A lysine on a loop at the end of a strand stands out from this site, and the starting nanobody surrounds it with framework and CDR side chains. The target is an ATP-binding protein from Eubacteriales, possibly a single domain of it.

Target: PLILINFTCDINFSKVNFIKPIDVSSIFDNILDNAIEACDKISNEKIDKYIRIKGTIIKSFFIIKCENSKVNSIKIYKDILLTDKIDKFMHGIGIQSVKSSLEKYNGEILFEDEKNKFMINIYIPLNQNTDSWVD

Starting nanobody: QVQLVESGGGLVQPGGSLRLSCAASRSISRPDLMGWYRQAPGKERESVASHTRRGITAYADSVKGRFTISRDNAKNTVYLQMNSLKPEDTAVYYCTTFFFRTDEESWGQGTQVTVSS

This is the structural model for those sequences.
């Protein structure tokens, strides 16, 4: 059947040229795959399916906020997603890839769970990454 | 809604040091970002240093190596140790917070830092 996911993406990369395109693609693909998978699990047609991705600069951090609809509770313990075994394994692998890419840029990922929506917040400092790479 | 209480500003000679502190008055919710902006007369407000809840810091190029931000998460307090101060550091320094979930931003009243001979 036709998947009617309301997708919006508003990201300005003009101040983050220091992030290698391969790392941007890896972070974005994993976040998007996670959001699509969560939307695909929604069988209740009363719940709107949406994915919103926003990139912005706040207080010298580049912040990527990804919000998506979902139907199941997501357990978070020490920034590790704890759902059922299959969901945890799939999300854990994707999230580990995001964390690996973020380490190159001294970045961080945080999760927020609400009843029918899930949020990922990524922050990357604008002026710390070059020093990290030298070491 | 967060109220911010700032302290530590003052007059200092070039090369001197000051330590700013800023306490968030609410203990129920912890900001995702805390930090400092500054505004010199006739200039736009600029970011100086920021600290995430989980320990990531960011600094303006003009202060890197001279200023150090730290955060006490239990007290929701952020500190700015300013060393090797220059006349160019003269400004009103504002404490600021940000919450990801609500996009809510709060600002303190500011504290004057003056670096002069």
């Amino acid at each position: 059947p036709l998947i009617l996911i309301n997708f919006t993406c508003d990201i300005n990369f003009s101040k983050v040229n220091f992030i290698k395109p391969i790392d941007v693609s890896s972070i974005f693909d994993n976040i998007l795959d996670n959001a699509i998978e969560a939307c695909d699990k929604i069988s209740n047609e009363k719940i709107d399916k949406y994915i919103r991705i926003k990139g912005t600069i706040i207080k010298s951090f580049f912040i990527i906020k990804c919000e998506n609809s979902k139907v199941n509770s997501i357990k978070i313990y020490k920034d590790i997603l704890l759902t059922d075994k299959i969901d945890k394994f799939m999300h854990g692998i994707g999230i580990q890839s995001v964390k690996s890419s973020l380490e190159k840029y001294n970045g961080e990922i945080l999760f927020e769970d609400e009843k029918n929506k899930f949020m990922i917040n990524i922050y990357i400092p604008l002026n710390q990454n070059t020093d990290s790479w030298v070491d | 809604q967060v109220q911010l209480v700032e302290s530590g500003g003052g007059l200092v000679q070039p090369g001197g040091s000051l330590r700013l502190s800023c306490a968030a008055s609410r203990s129920i919710s912890r900001p995702d970002l805390m930090g400092w902006y500054r505004q010199a007369p006739g200039k736009e407000r600029e970011s100086v240093a920021s600290h995430t809840r989980r320990g990531i810091t960011a600094y303006a190029d003009s202060v890197k190596g001279r200023f150090t931000i730290s955060r006490d998460n239990a007290k929701n307090t952020v500190y700015l140790q300013m060393n090797s101060l220059k006349p160019e550091d003269t400004a009103v320094y504002y404490c600021t917070t940000f919450f990801f979930r609500t996009d809510e931003e709060s600002w303190g009243q500011g504290t004057q830092v003056t670096v002069s001979s």

That lysine is target K59, two residues from the aromatic F61. Numbering is sequential along each chain, without an antibody scheme. All structures and binding changes come from a model's assessment of each interface, not from measurement. Mutations are always in the binder, and each design is compared with the parent, the best design so far.

## Design 1: position 101

The mutation is R to K at position 101 in CDR3, where the arginine forms a salt bridge with target E114. Predicted affinity holds about level, and the starting sequence remains the parent. The lysine rests against target E112 without that bridge, which suggests the bridge is dispensable.

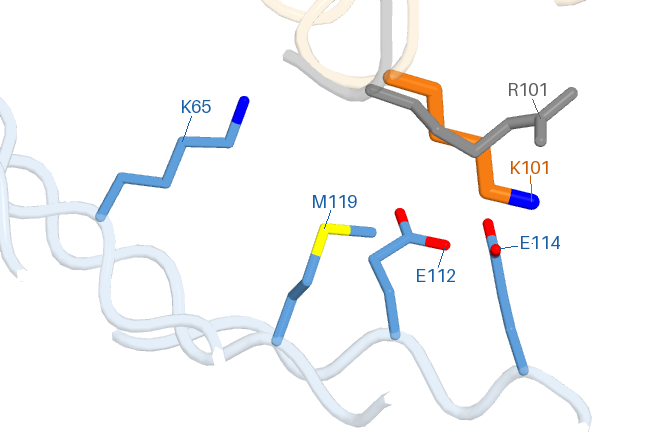
R to K at position 101 near target E112 and E114, with the old side chain gray, the new one orange and target residues blue. Each close-up shows one of several predicted models, with close polar atoms joined by dashes; the discussion ignores those that don't recur across predictions.

## Design 2: position 100

F to Q at position 100 replaces a CDR3 ring that lies against target I63, N121 and Y123, while its backbone hydrogen-bonds to K65. This design is more likely to bind, by the model, and becomes the parent. The glutamine keeps the backbone bond, leans on target K65 and hydrogen-bonds to N121. A slimmer side chain may fit better between these polar neighbours.

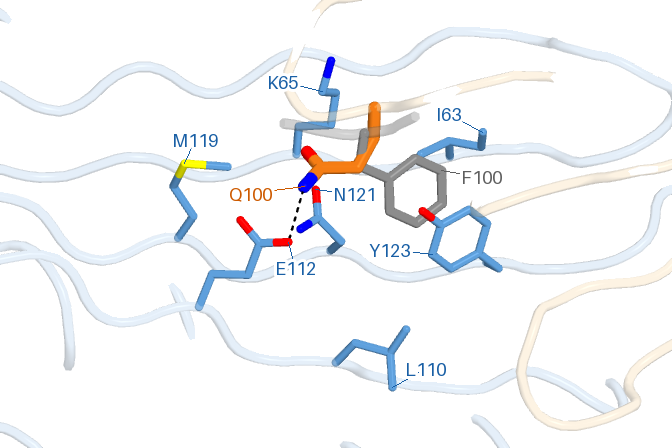
F to Q at position 100, with target I63, K65, N121 and Y123.

## Design 3: positions 59 and 96

This design combines Y to L at position 59 with T to A at position 96. Binder Y59 hydrogen-bonds through its backbone to target N127, and T96 both touches and hydrogen-bonds to target K59. Predicted affinity falls sharply, and the model cannot place the binder reliably. Alanine has no hydroxyl to offer the lysine, a plausible cause, though losing the tyrosine could also matter.

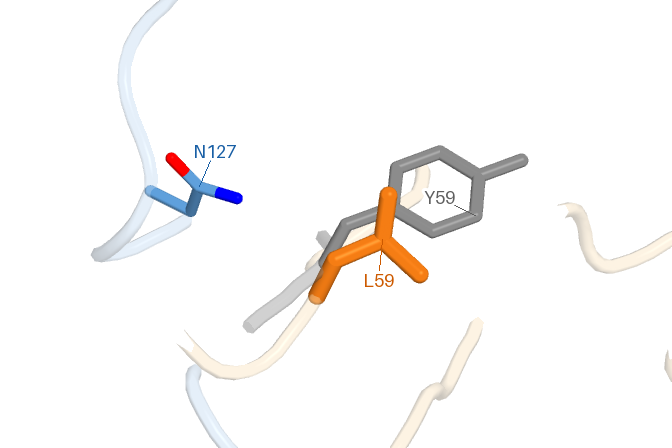
Y to L at position 59, with target N127.

## Design 4: positions 53 and 56

CDR2 takes R to T at position 53 and I to D at position 56. The arginine only grazes target L110, whereas the isoleucine sits against F61, N106, E108 and P125. By the model, the design is far less likely to bind, and no dependable arrangement emerges. Aspartate would bring negative charge beside target E108 and a nonpolar patch, but its effect cannot be separated from that of the other mutation.

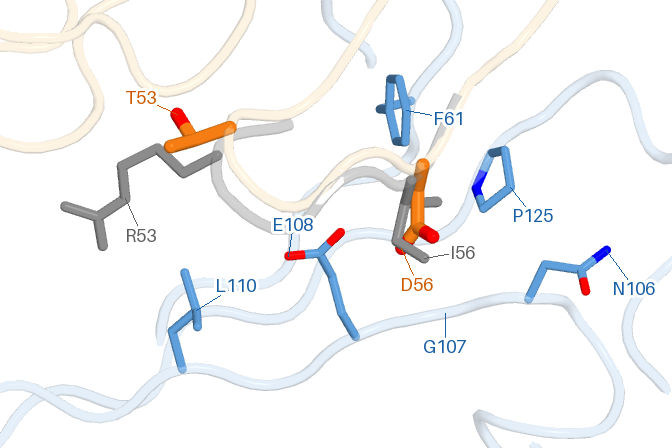
R to T at position 53 and I to D at position 56, with target F61, E108, L110 and P125.

## Design 5: positions 50 and 57

The mutations are S to L at position 50 and T to F at position 57. The serine hydrogen-bonds to the backbone of target K59 and touches K59 and F61; the threonine just brushes F61, N106 and P125. Predicted affinity drops steeply, leaving the binding geometry uncertain. Leucine cannot make the serine's hydrogen bond and may be too large for its place.

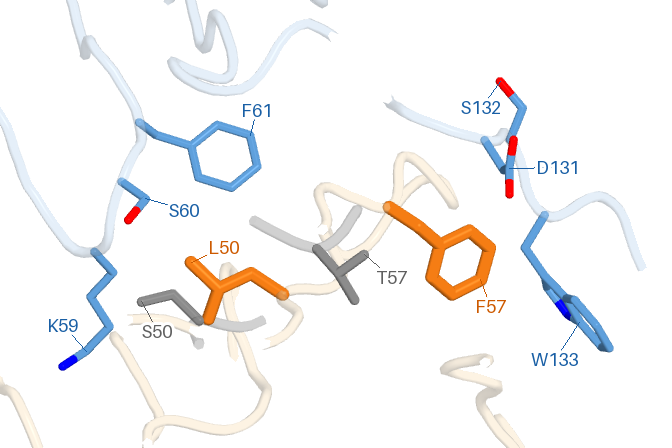
S to L at position 50 and T to F at position 57, with target K59, S60 and F61.

## Design 6: positions 57 and 98

T to F at position 57, at the fringe of target F61, N106 and P125, now comes with F to G at position 98, whose CDR3 ring covers target I58, K59 and I63. The design is less likely to bind, by the model. Binder F57 stays peripheral, G98 hardly reaches target K59, and Q100 loses its bond to target N121. Uncovering the isoleucines probably explains the decline. Since F57 still allows a placed complex here, leucine at 50 looks the likelier problem in design 5.

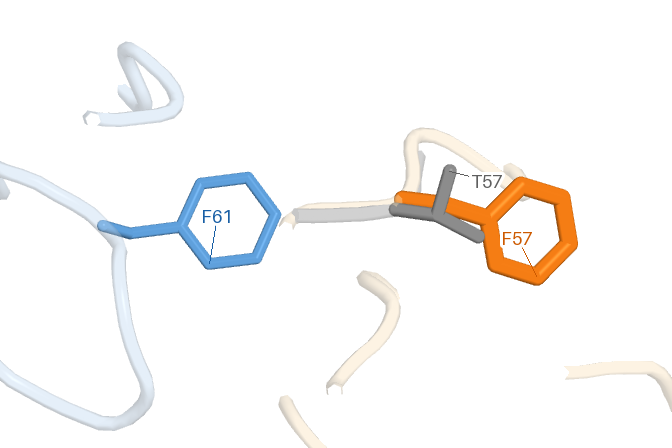
T to F at position 57, with target F61.

## Design 7: positions 56 and 100

I to T at position 56 is paired with Q to V at position 100. The isoleucine contacts target F61, N106, E108 and P125, and the glutamine bonds to target N121 and, through its backbone, K65. Predicted affinity rises, and both mutations pass into the new parent.

Binder T56 stays against target F61 and P125 while adding a hydrogen bond to E108, so threonine seems well matched to this mixed surface. V100 keeps the backbone bond and touches target K65 and Y123. Either mutation could account for the gain.

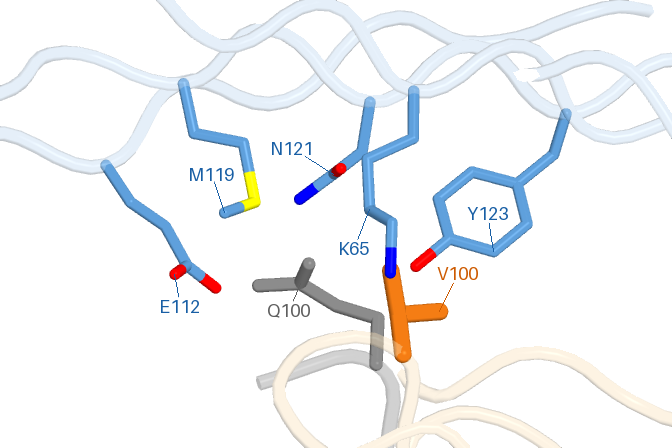
Q to V at position 100, with target K65, N121 and Y123.

## Design 8: positions 54 and 101

Two arginines change: R to S at position 54 and R to Y at position 101. The first bridges to target D79 and touches L110, and the second bridges to E112 and E114. Predicted affinity falls. Binder S54 hydrogen-bonds to target E108, Y101 lies along target E114, K117 and M119, and R53 picks up a salt bridge to target E112. These contacts apparently do not make up for removing positive charge opposite acidic residues.

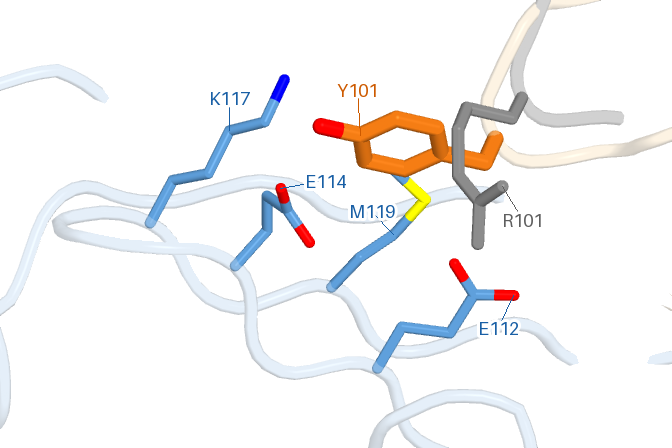
R to Y at position 101, with target E112, E114, K117 and M119.

## Design 9: position 98

F to L at position 98 exchanges the ring that rests on target I58 and K59 for a branched side chain. The design is about as likely to bind as the parent, by the model, and is not carried forward. Leucine reaches the same target residues, suggesting that nonpolar bulk can serve here without aromaticity.

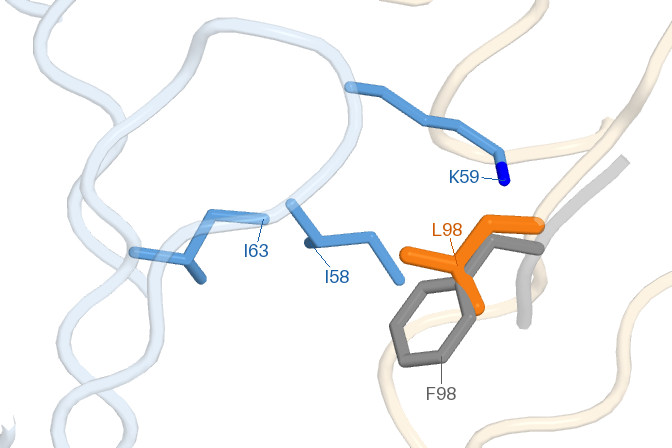
F to L at position 98, with target I58, K59 and I63.

## Design 10: positions 56 and 97

This design has T to Y at position 56 and T to Q at position 97. Binder T56 touches target F61 and P125 and bonds to E108, while T97 has only glancing contact with target K59. There is a large fall in predicted affinity, and the model finds no convincing complex. Tyrosine may overcrowd the space threonine fills, although glutamine could instead disturb the base of CDR3.

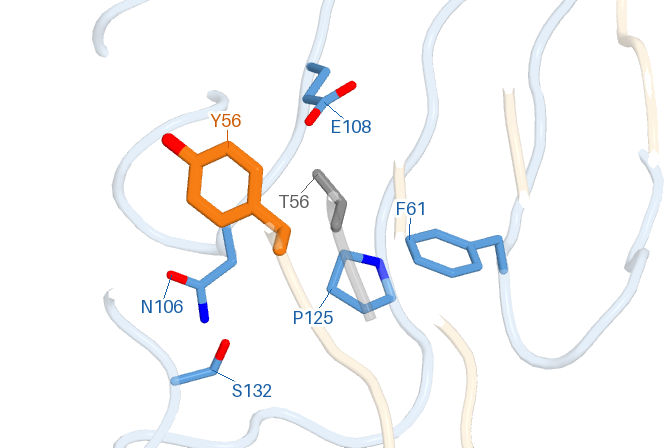
T to Y at position 56, with target F61, E108 and P125.

## Design 11: positions 52 and 103

T to V at position 52 accompanies D to N at position 103. The threonine meets target F61 and Y123 and hydrogen-bonds to E108; the aspartate forms salt bridges with target K54 and K65. By the model, binding becomes less likely. Valine keeps the aromatic contacts but loses E108, and asparagine only skims target K65. Both mutations roughly preserve shape, so the lost polar interactions are the probable cause.

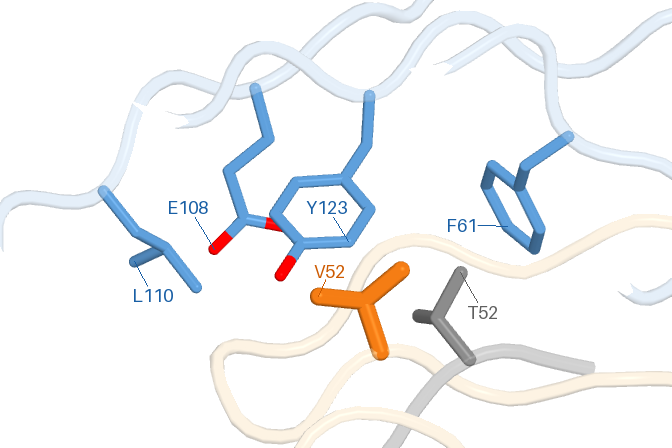
T to V at position 52, with target F61, E108 and Y123.

## Design 12: positions 57 and 101

Lysine enters twice, as T to K at position 57 and R to K at position 101. The threonine lightly touches target F61 and P125, and the arginine bridges to target E112 and E114. Predicted affinity is essentially unchanged, so the parent stays. Binder K57 remains at the margin and K101 keeps the bridge to target E114. As in design 1, either positive side chain seems adequate at 101.

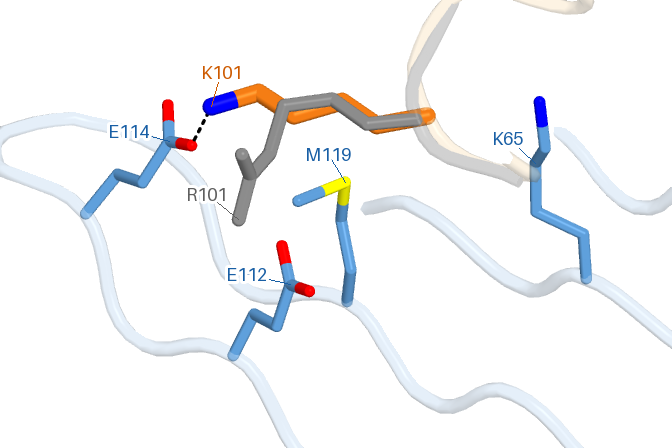
R to K at position 101, with target E112 and E114.

## Design 13: positions 33 and 98

The mutations are L to I at position 33 in CDR1 and F to W at position 98. Both old residues contact target I58 and K59, and the leucine also reaches F61 and Y123. The design is more likely to bind, by the model, and takes over as parent.

Binder I33 gives up target I58, while W98 spans I58, K59, I63 and Y123. The broader ring may cover this largely nonpolar patch more fully, though neither mutation is tested alone. The gain comes despite binder D103 losing its bridge to target K65.

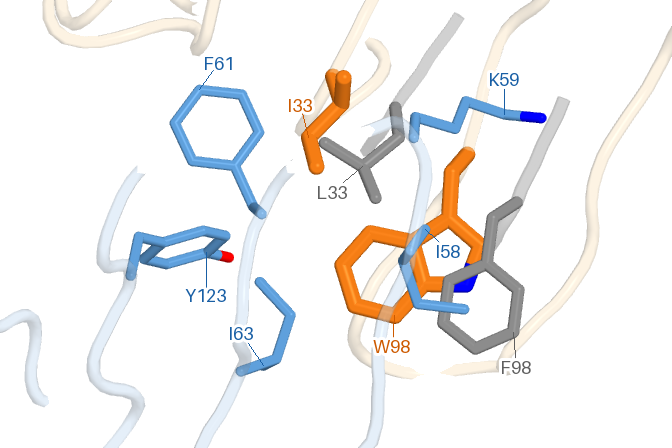
L to I at position 33 and F to W at position 98, with target I58, K59, F61, I63 and Y123.

## Design 14: positions 104 and 105

CDR3 receives E to R at position 104, which has no lasting target contact, and E to D at position 105, which touches and bridges to target K59. Predicted affinity stays about the same, and neither mutation is kept. Binder R104 also stays clear of the target, and D105 preserves the bridge, so charge seems to matter more than length at 105.

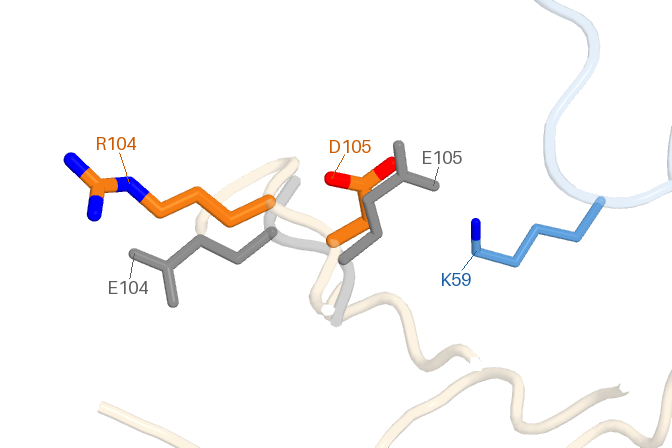
E to R at position 104 and E to D at position 105, with target K59.

## Design 15: positions 52 and 56

T to R at position 52 and T to E at position 56 replace threonines that each touch target F61 and hydrogen-bond to E108, with T56 also meeting P125. Predicted affinity falls a long way. Binder R52 bridges to target E108 and contacts F61 and Y123, but E56 keeps only faint contact with F61, N106 and E108. Repulsion from the target glutamate, crowding by the arginine, or both may outweigh the new bridge.

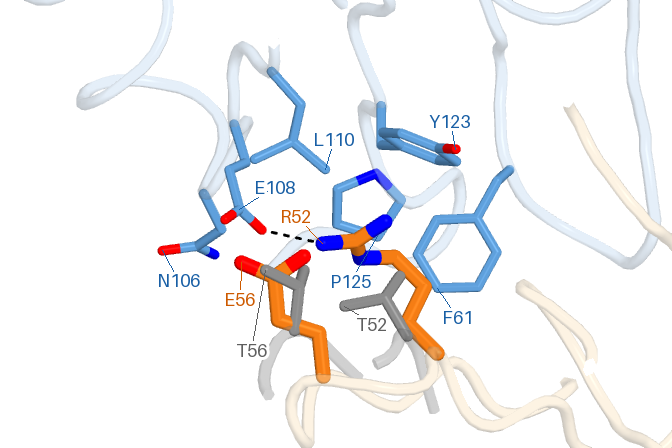
T to R at position 52 and T to E at position 56, with target F61, E108, Y123 and P125.

## What the target wants

The best overall is design 13, which differs from the start by I33, T56, W98 and V100. It is far more likely to bind, by the model, although the predicted interface is only moderately confident.

Final nanobody: QVQLVESGGGLVQPGGSLRLSCAASRSISRPDIMGWYRQAPGKERESVASHTRRGTTAYADSVKGRFTISRDNAKNTVYLQMNSLKPEDTAVYYCTTWFVRTDEESWGQGTQVTVSS

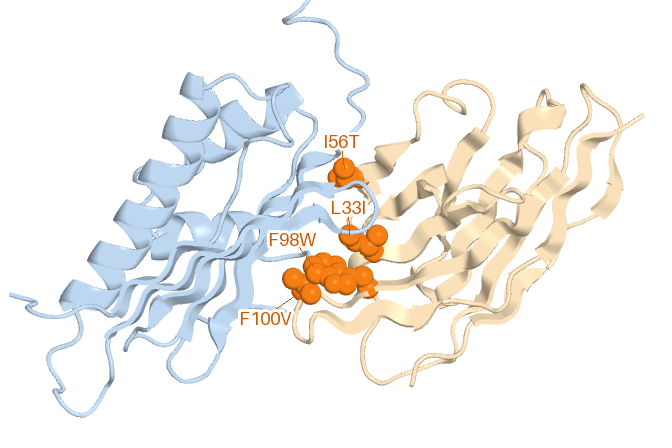
The final complex, with the target pale blue, the binder pale orange and side chains that differ from the start as orange spheres.

Around target K59, the predictions favor small hydroxyl residues at binder positions 50 and 96 and an acid at 105. They favor nonpolar cover of target I58, F61, I63 and Y123, supplied by I33 and W98, and threonines at binder 52 and 56, which touch F61 while bonding to E108. Binder position 100 suits a side chain smaller than phenylalanine, with its backbone bonded to target K65. Positive charge at 101 faces target E112 and E114, while binder positions 57 and 104 appear tolerant.

The predictions argue against acids or a large ring at binder 56, bulk at 50, glycine at 98, and removing both arginines at 54 and 101. These warnings come from paired mutations, so blame for any single one remains an inference.